User: My target is the Mth938-like domain-containing protein from a Xanthomonadales bacterium, and my binder is a 63-residue minibinder.
Target sequence: MQLIENIDPGVNVIIAVDNSSITLNEDVLLQTCIINNNCLLTDLSLTSLQGLEPVHIEHLLSTDPELIILGSGVQHIFPDVEILDPIATQNIGFEVMNNKSAARTYNILVAEGRKVACLLVIHTQQP
Starting binder sequence, the first baseline: MSELYKKLREKGFSEEEAFYYSVIYESVDDKDLENYVKYAVLRKKVDKSGELFKLFFKIFLNN
The complexes are computer models, and every statement about binding is a prediction from them, not a measurement. Does the Ile24Leu + Ser27Pro variant still hold onto the target as well as before, by prediction?

Advisor: Yes, and even better, according to the predictions, so both changes join the baseline. Residue 24 is in the binder's helix 2, and its backbone hydrogen-bonds to target His76 with either side chain. Residue 27, in the loop after that helix, doesn't reach the target before or after. The one new contact is from binder Asn35, whose side chain now hydrogen-bonds to the backbone of target Val81. Proline may help by stiffening the loop, but that is an inference, and the two changes aren't separated.

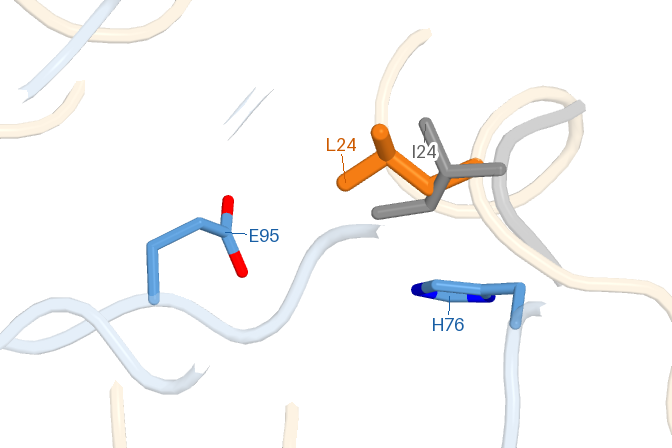
Ile24Leu in close-up, with the old side chain in gray, the new one in orange, and target residues His76 and Glu95 in blue. Only one of the repeated predictions is pictured each time, with dashes for its possible hydrogen bonds; some don't hold up in repeat predictions, and the text doesn't count them.

User: Would one anticipate the Arg43Trp + Leu55Val variant to bind the target less well than the baseline?

Advisor: No, comparable binding is predicted, and the baseline stays as it is. Arg43, in helix 3, hydrogen-bonds through its side chain to the backbone of target Phe94, lies against Phe94, and forms a salt bridge with target Glu95. Trp43 keeps both Phe94 contacts and loses the salt bridge. In helix 4, Leu55 rests on target Leu109, while the shorter Val55 is only loosely near Leu109 and Arg114. Perhaps tryptophan's broad aromatic surface makes up for the missing charge pair.

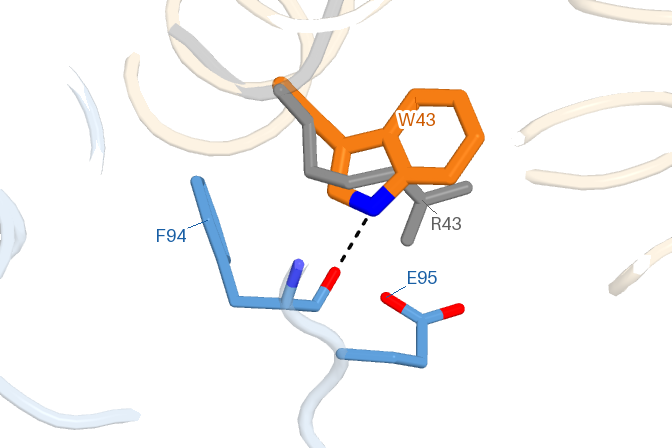
Arg43Trp in close-up, with target residues Phe94 and Glu95.

User: Would ordering Leu42Glu + Phe56Tyr give me a better binder than I have now, as far as the models can say?

Advisor: No, a worse binder is predicted, so neither change is kept. Leu42, in helix 3, nestles among target Val81, Leu84, Ala88 and Phe94; Glu42 keeps only Val81. Phe56, in helix 4, covers target Ile69, Phe94, Glu95 and Thr105, whereas Tyr56 keeps Glu95, picks up Met97 and loses the rest. A charged glutamate is a poor match for such a greasy pocket, which is a likely reason, though the pair can't show how much each change costs.

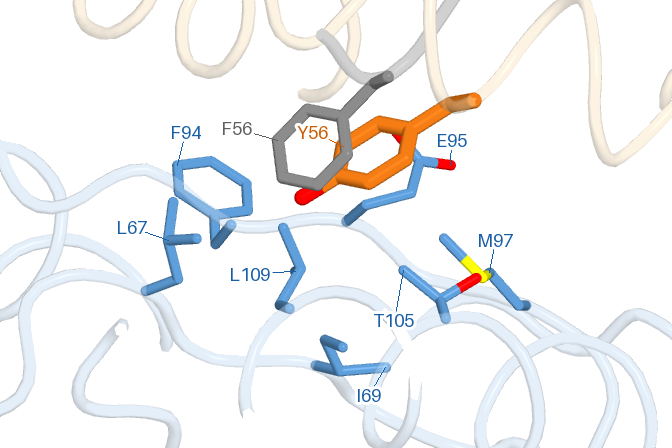
Phe56Tyr in close-up, with target residues Leu67, Ile69, Phe94, Glu95, Met97, Thr105 and Leu109.

User: Kindly let me know what you would expect Tyr25Ala + Leu52Lys to do to the strength of binding, if anything.

Advisor: Probably weaken it, so the baseline is unchanged. Tyr25, in the loop after helix 2, lies against target Phe78; Ala25 is too short for that and has only a loose brush with His76. Leu52, in helix 4, sits on target Leu67 and Gly93, and Lys52 keeps just Gly93. Binder Asn35 and Lys38 also lose their polar links to target Val81 and Glu82. Both changes give up hydrophobic surface, which probably matters, but the share of each is unknown.

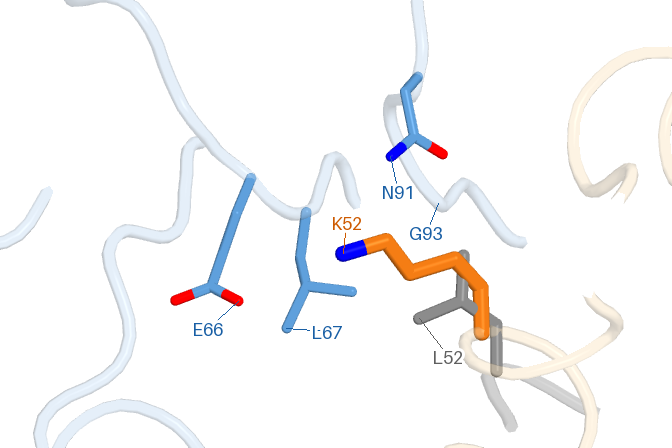
Leu52Lys in close-up, with target residues Glu66, Leu67, Asn91 and Gly93.

User: Can you tell me whether Asn35Gln + Arg43Gln is predicted to improve or worsen binding to the target?

Advisor: Neither; it looks neutral in the predictions, and the baseline stands. Both positions are in helix 3. Asn35's side chain hydrogen-bonds to the backbones of target Pro79 and Val81; Gln35 keeps only the Val81 bond. Gln43 still bonds to the backbone of Phe94 and rests against that residue, and it replaces arginine's salt bridge to Glu95 with a hydrogen bond. The new side chains are polar like the old ones, which may be why little changes.

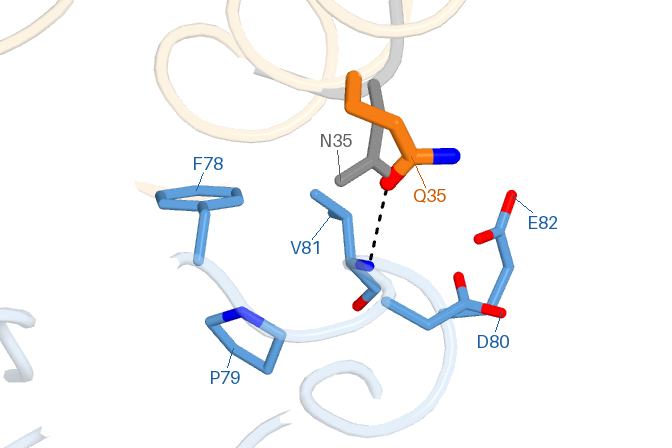
Asn35Gln in close-up, with target residues Phe78, Pro79, Asp80, Val81 and Glu82.

User: Does the Val46Ser variant still hold onto the target as well as before, by prediction?

Advisor: No, it is predicted to hold on less well, and Val46 stays. This residue, in helix 3, presses against target Ala88, Asn91 and Phe94. Ser46 makes only glancing contact with Asn91, Ile92 and Gly93. Because this is a single change, the predicted loss belongs to it. The likely reason is that serine is smaller and more polar than valine, so it fills a hydrophobic spot poorly.

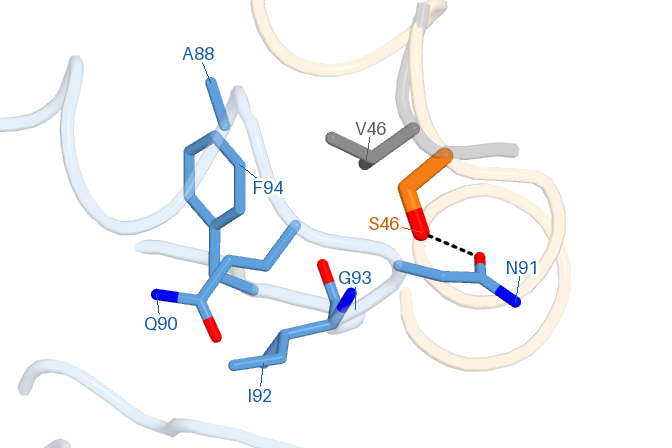
Val46Ser in close-up, with target residues Ala88, Gln90, Asn91, Ile92, Gly93 and Phe94.

User: Would one anticipate the Arg43Pro + Val46Ser variant to bind the target less well than the baseline?

Advisor: Yes, the predicted binding is much weaker, and the baseline is kept. The modelling doesn't settle on a reliable placement for this variant, so there are no new contacts to read at either position. Val46Ser alone is also predicted to be worse, but by less and with its complex still modelled. That points to Pro43 for the extra damage. Proline disrupts helices, and position 43 is inside helix 3, which carries much of the interface.

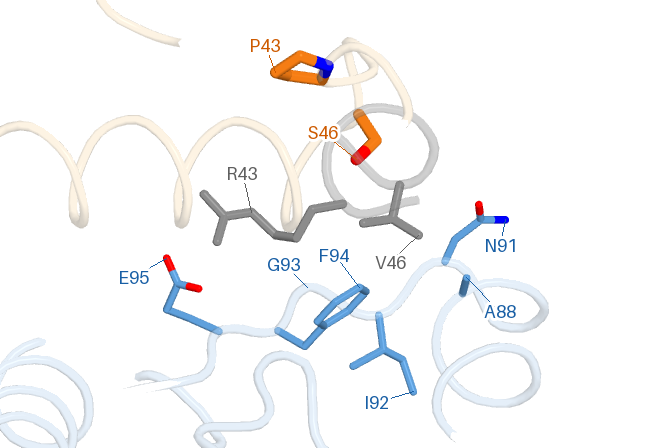
Arg43Pro + Val46Ser, laid onto the earlier design's pose, with target residues Ala88, Asn91, Ile92, Gly93, Phe94 and Glu95.

User: Would ordering Tyr36Phe + Phe56Arg give me a better binder than I have now, on the predictions?

Advisor: No, a worse binder is predicted, and both changes are dropped. At position 36, in helix 3, either aromatic ring rests on target Phe78. At 56, arginine keeps target Glu95 and gains Met97, but loses Ile69, Phe94 and Thr105. Several neighbours pick up small contacts, while Tyr20 loses its hydrogen bond to Glu95 and Lys38 its salt bridge to Glu82. A charged side chain in place of a hydrophobic ring is a plausible cause, though Tyr36Phe isn't ruled out.

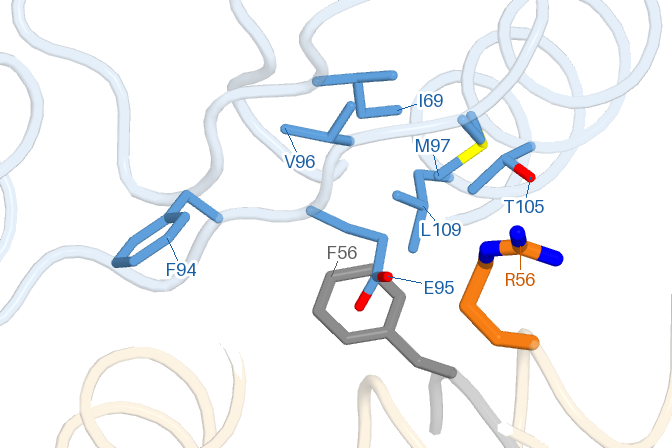
Phe56Arg in close-up, with target residues Ile69, Phe94, Glu95, Val96, Met97, Thr105 and Leu109.

User: Kindly let me know what you would expect Asn35Gln, on its own this time, to do to the strength of binding, if anything.

Advisor: Probably nothing, so the baseline stays as it is. Here Gln35 is only loosely near target Pro79, Asp80 and Val81, and asparagine's side-chain hydrogen bonds to the backbones of Pro79 and Val81 are gone. Binder Lys38 also loses its salt bridge to target Glu82. With the predicted strength level all the same, those polar contacts seem to add little, which fits the earlier neutral pair containing this change.

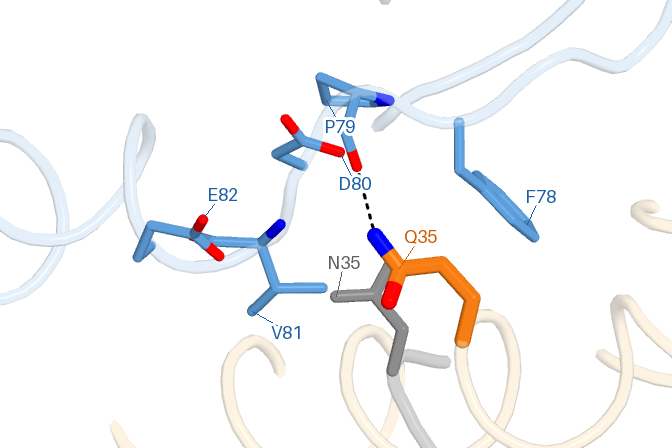
Asn35Gln as a single change, with target residues Phe78, Pro79, Asp80, Val81 and Glu82.

User: Can you tell me whether Tyr20Arg + Tyr25Arg is predicted to improve or worsen binding to the target?

Advisor: Neither; it is predicted to be neutral, and the baseline remains. Tyr20, in helix 2, hydrogen-bonds to target Glu95 and lies against it, while Arg20 has no lasting contact. Arg25 does better: it still covers target Phe78, adds His76, and its side chain hydrogen-bonds to the backbone of His76. Arginine's long side chain can plausibly stand in for tyrosine at 25, and that may offset what is lost at 20.

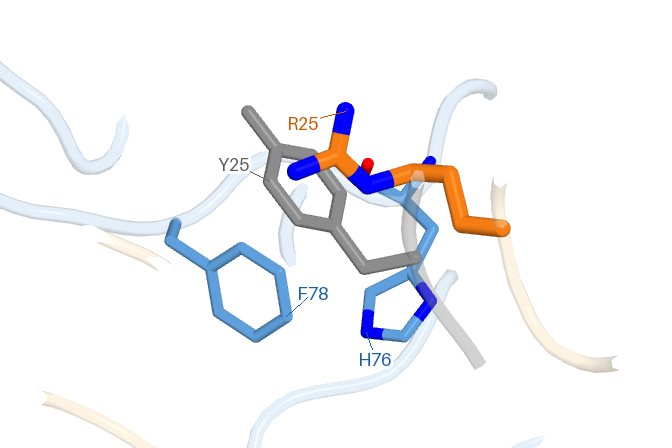
Tyr25Arg in close-up, with target residues His76 and Phe78.

User: Does the Leu42Ala + Val46Ser variant still hold onto the target as well as before, by prediction?

Advisor: No, it is predicted to hold on less well, and the baseline is unchanged. Ala42 loses target Leu84 and only grazes Val81, Ala88 and Phe94, all of which Leu42 covers firmly. Ser46 keeps Ala88 but gives up Asn91 and Phe94. Both new side chains are smaller, so the hydrophobic patch is probably less well filled. Val46Ser is already predicted to be harmful alone, so the added cost of Leu42Ala is unclear.

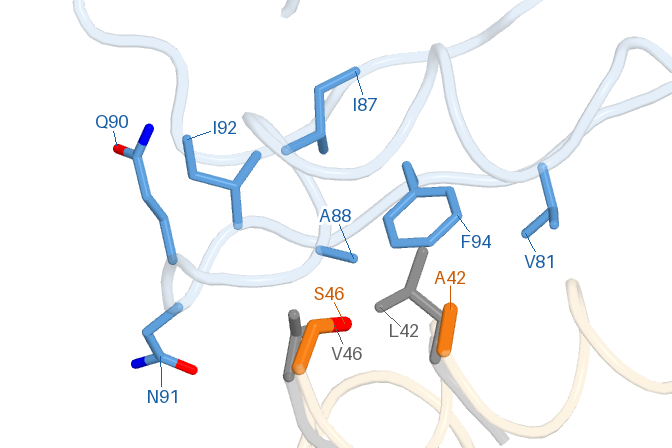
Leu42Ala + Val46Ser in close-up, with target residues Val81, Ile87, Ala88, Gln90, Asn91, Ile92 and Phe94.

User: Would one anticipate the Glu10Lys + Arg43Ala variant to bind the target less well than the baseline?

Advisor: No; better binding is predicted, and both changes enter the baseline. Residue 10, in helix 1, doesn't touch the target with either side chain. Ala43 still rests on target Phe94 but gives up arginine's hydrogen bond to the Phe94 backbone and its salt bridge to Glu95. Leu24 gains contact with His76, while Lys38 loses its salt bridge to Glu82 and Val46 its contact with Phe94. These contacts don't explain the predicted gain, and the pair doesn't show which change brings it.

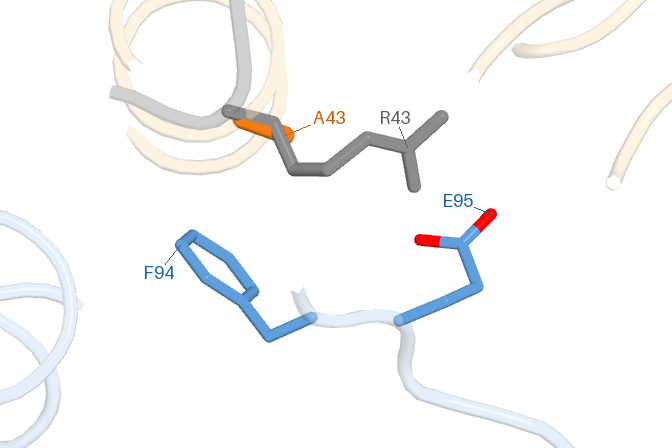
Arg43Ala in close-up, with target residues Phe94 and Glu95.

User: Would ordering Tyr25Arg + Tyr39Glu give me a better binder than I have now, on the predictions?

Advisor: No, a far worse binder is predicted, and the baseline stays. Tyr39, in helix 3, touches target Phe78, Leu84, Phe94 and Val96, and its side chain hydrogen-bonds to Glu95 and to the backbone of Val96. Glu39 keeps only Phe78. Arg25 keeps Phe78 and loses His76. Since Tyr25Arg was part of a neutral pair earlier, Tyr39Glu is the likelier culprit: it swaps an aromatic ring for a negative charge near the acidic Glu95.

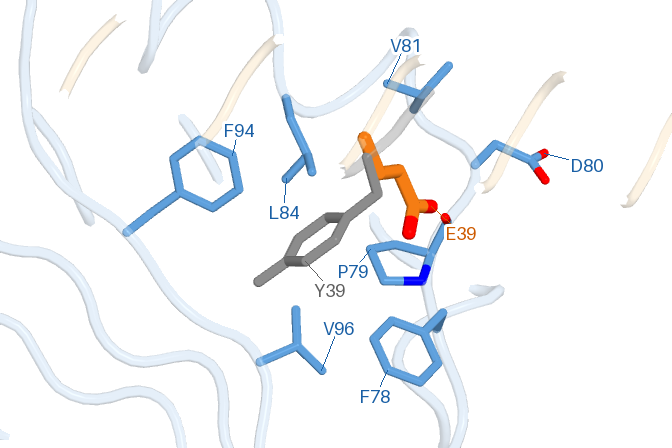
Tyr39Glu in close-up, with target residues Phe78, Pro79, Asp80, Val81, Leu84, Phe94 and Val96.

User: Kindly let me know what you would expect Phe60Leu to do to the strength of binding, if anything.

Advisor: Probably strengthen it, so Leu60 joins the baseline. Phe60, near the end of helix 4, makes no lasting contact with the target, whereas Leu60 settles against target Met97. Binder Glu51 also gains a salt bridge to target Arg114. A few contacts slip in exchange, from Tyr20, Leu24 and Asn35. As a single change, it earns the predicted gain itself, and the likely reason is that leucine's smaller, flexible side chain suits the spot beside methionine.

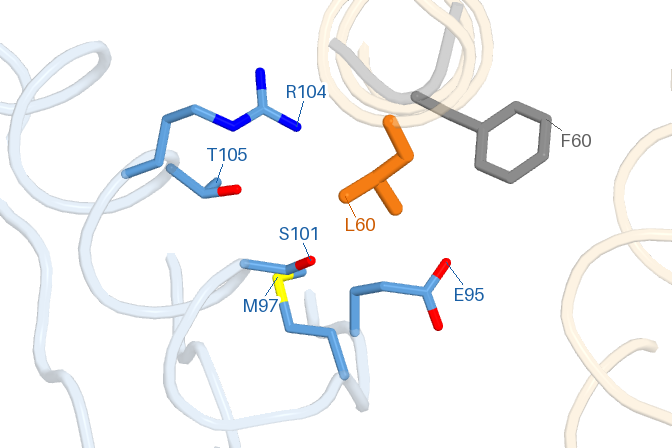
Phe60Leu in close-up, with target residues Glu95, Met97, Ser101, Arg104 and Thr105.

User: Can you tell me whether Tyr36Gln + Phe56Arg is predicted to improve or worsen binding to the target?

Advisor: It worsens it, by a large margin in the predictions, so the baseline is kept. Gln36 still rests on target Phe78. Arg56 forms a salt bridge with target Glu95 and touches Met97, but loses Ile69 and Thr105. Tyr20 and Leu24 lose their hydrogen bonds to Glu95 and His76, and Leu52 lets go of Leu67. The new salt bridge evidently doesn't make up for the rest, perhaps because this spot favors a hydrophobic ring, though Tyr36Gln may contribute.

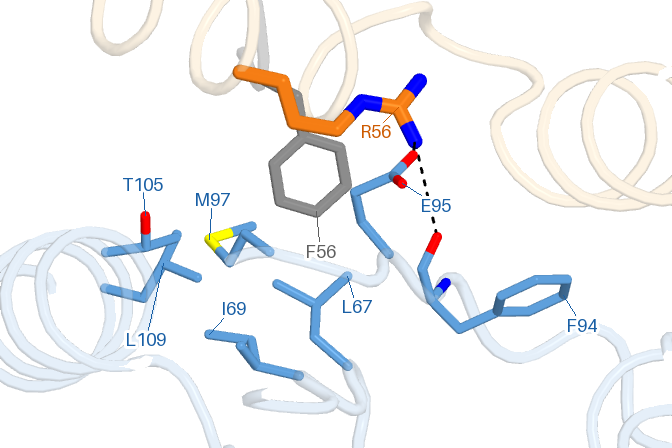
Phe56Arg in close-up, with target residues Leu67, Ile69, Phe94, Glu95, Met97, Thr105 and Leu109.

User: Does the Asn35Arg + Lys38Glu variant still hold onto the target as well as before, by prediction?

Advisor: No, it is predicted to hold on far less well, and neither change is kept. Arg35 gains a salt bridge to target Asp80 but loses asparagine's hydrogen bonds to the backbones of Pro79 and Val81. Residue 38, also in helix 3, stays against Val81 as glutamate. The clearest damage is at Tyr39, which loses Phe94 and its hydrogen bonds to Glu95 and the Val96 backbone, turning to Pro79 and Val81 instead. Glu38 also puts a negative charge in an acidic neighbourhood, which may add to the harm.

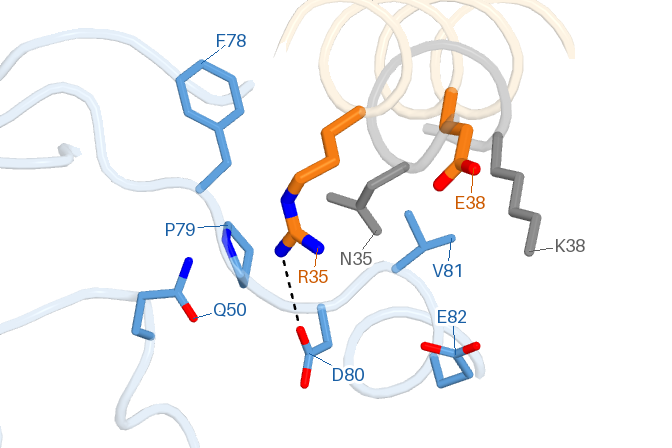
Asn35Arg + Lys38Glu in close-up, with target residues Gln50, Phe78, Pro79, Asp80, Val81 and Glu82.

User: Would one anticipate the Tyr20Lys + Leu52Tyr variant to bind the target less well than the baseline?

Advisor: Yes, the predicted binding is far weaker, and the baseline stands. Lys20 doesn't reach the target, so the hydrogen bond from Tyr20 to Glu95 is lost. Tyr52 still lies against target Leu67 but no longer against Gly93. Leu24 loses its backbone hydrogen bond to His76, and Phe56 its contact with Ile69. Tyrosine may simply be too bulky where leucine fits, but the two changes come together, so that remains a guess.

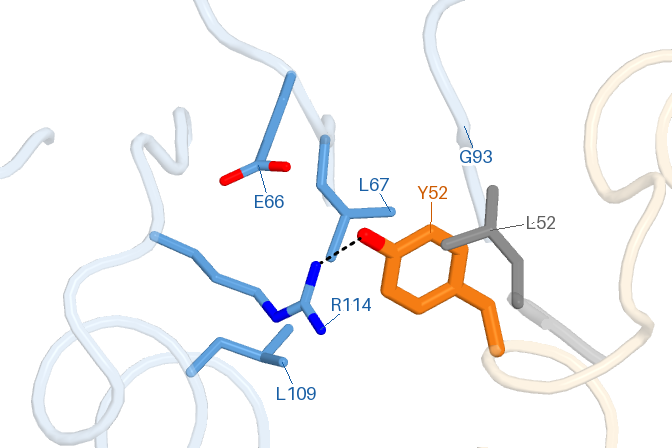
Leu52Tyr in close-up, with target residues Glu66, Leu67, Gly93, Leu109 and Arg114.

User: Would ordering Asn35Lys + Ser49Asp give me a better binder than I have now, on the predictions?

Advisor: No, a far worse binder is predicted, and the baseline is unchanged. Lys35 moves its side-chain hydrogen bond to the backbone of target Phe78 and leaves Pro79 and Val81. Residue 49, in the loop between helices 3 and 4, touches nothing on the target before or after. Tyr39 again shifts to Pro79, losing Phe94, Glu95 and the Val96 backbone. The same shift appears with Arg35, so a long, charged side chain at 35 may be what dislodges Tyr39, though neither pair proves it.

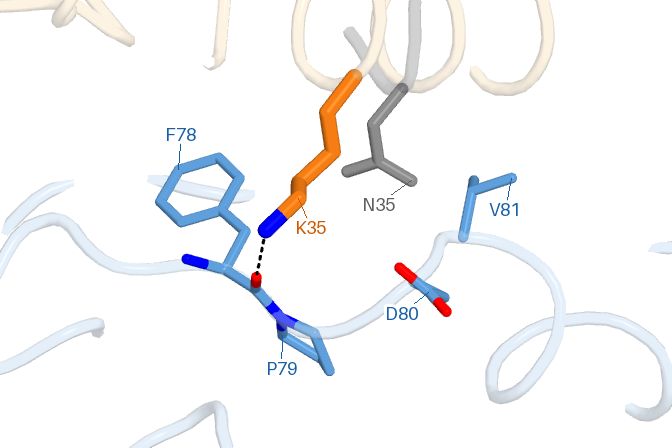
Asn35Lys in close-up, with target residues Phe78, Pro79, Asp80 and Val81.

User: Which design comes out on top, and what does this target want from a binder?

Advisor: The best is the baseline as it now stands, carrying Ile24Leu, Ser27Pro, Glu10Lys, Arg43Ala and Phe60Leu. It is predicted to bind far better than the starting design, though whether it really binds is unknown.
Final binder sequence: MSELYKKLRKKGFSEEEAFYYSVLYEPVDDKDLENYVKYAVLAKKVDKSGELFKLFFKILLNN

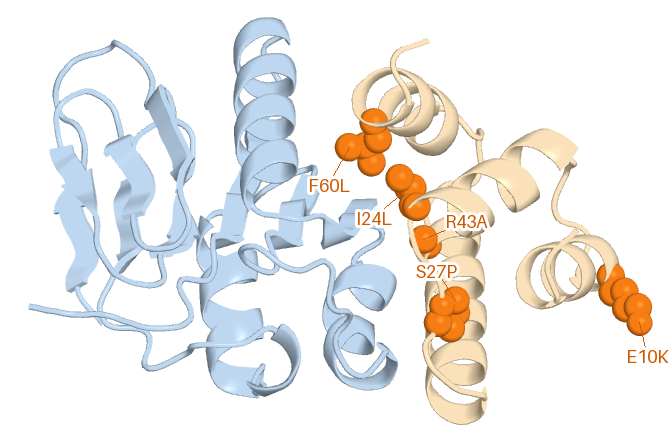
The whole final complex, with the target in pale blue, the binder in pale orange, and the side chains that differ from the start as orange spheres.

User: And the lessons by position?

Advisor: The predictions favor a hydrophobic face on helices 3 and 4, set against the target's Leu84, Ala88, Phe94, Leu67 and Ile69. The firmest evidence is for valine at 46, where serine alone is predicted to weaken binding, and for leucine at 60, which is predicted to help on its own and meets Met97.

Leucine at 42 and 52 and phenylalanine at 56 also look important: every replacement tried there is predicted to do worse, though always alongside another change. Tyr39 seems to be an anchor, joining aromatic contact to hydrogen bonds with Glu95 and the Val96 backbone. Designs that lose those contacts are predicted to fare far worse.

Other positions are more forgiving. Position 43 accepts tryptophan, glutamine or alanine in the predictions, but proline there is best avoided. Position 35 takes asparagine or glutamine, while arginine and lysine appear only in designs predicted to be much worse. Position 25 seems to want reach, from tyrosine or perhaps arginine, more than alanine's small size. Position 36 stays unsettled, because its contact with Phe78 survives each change.

What to avoid, on these predictions, is charge or lost bulk in the hydrophobic patch, negative charge near Glu95 or beside Asp80 and Glu82, and trust in a new salt bridge to repay lost hydrophobic contact.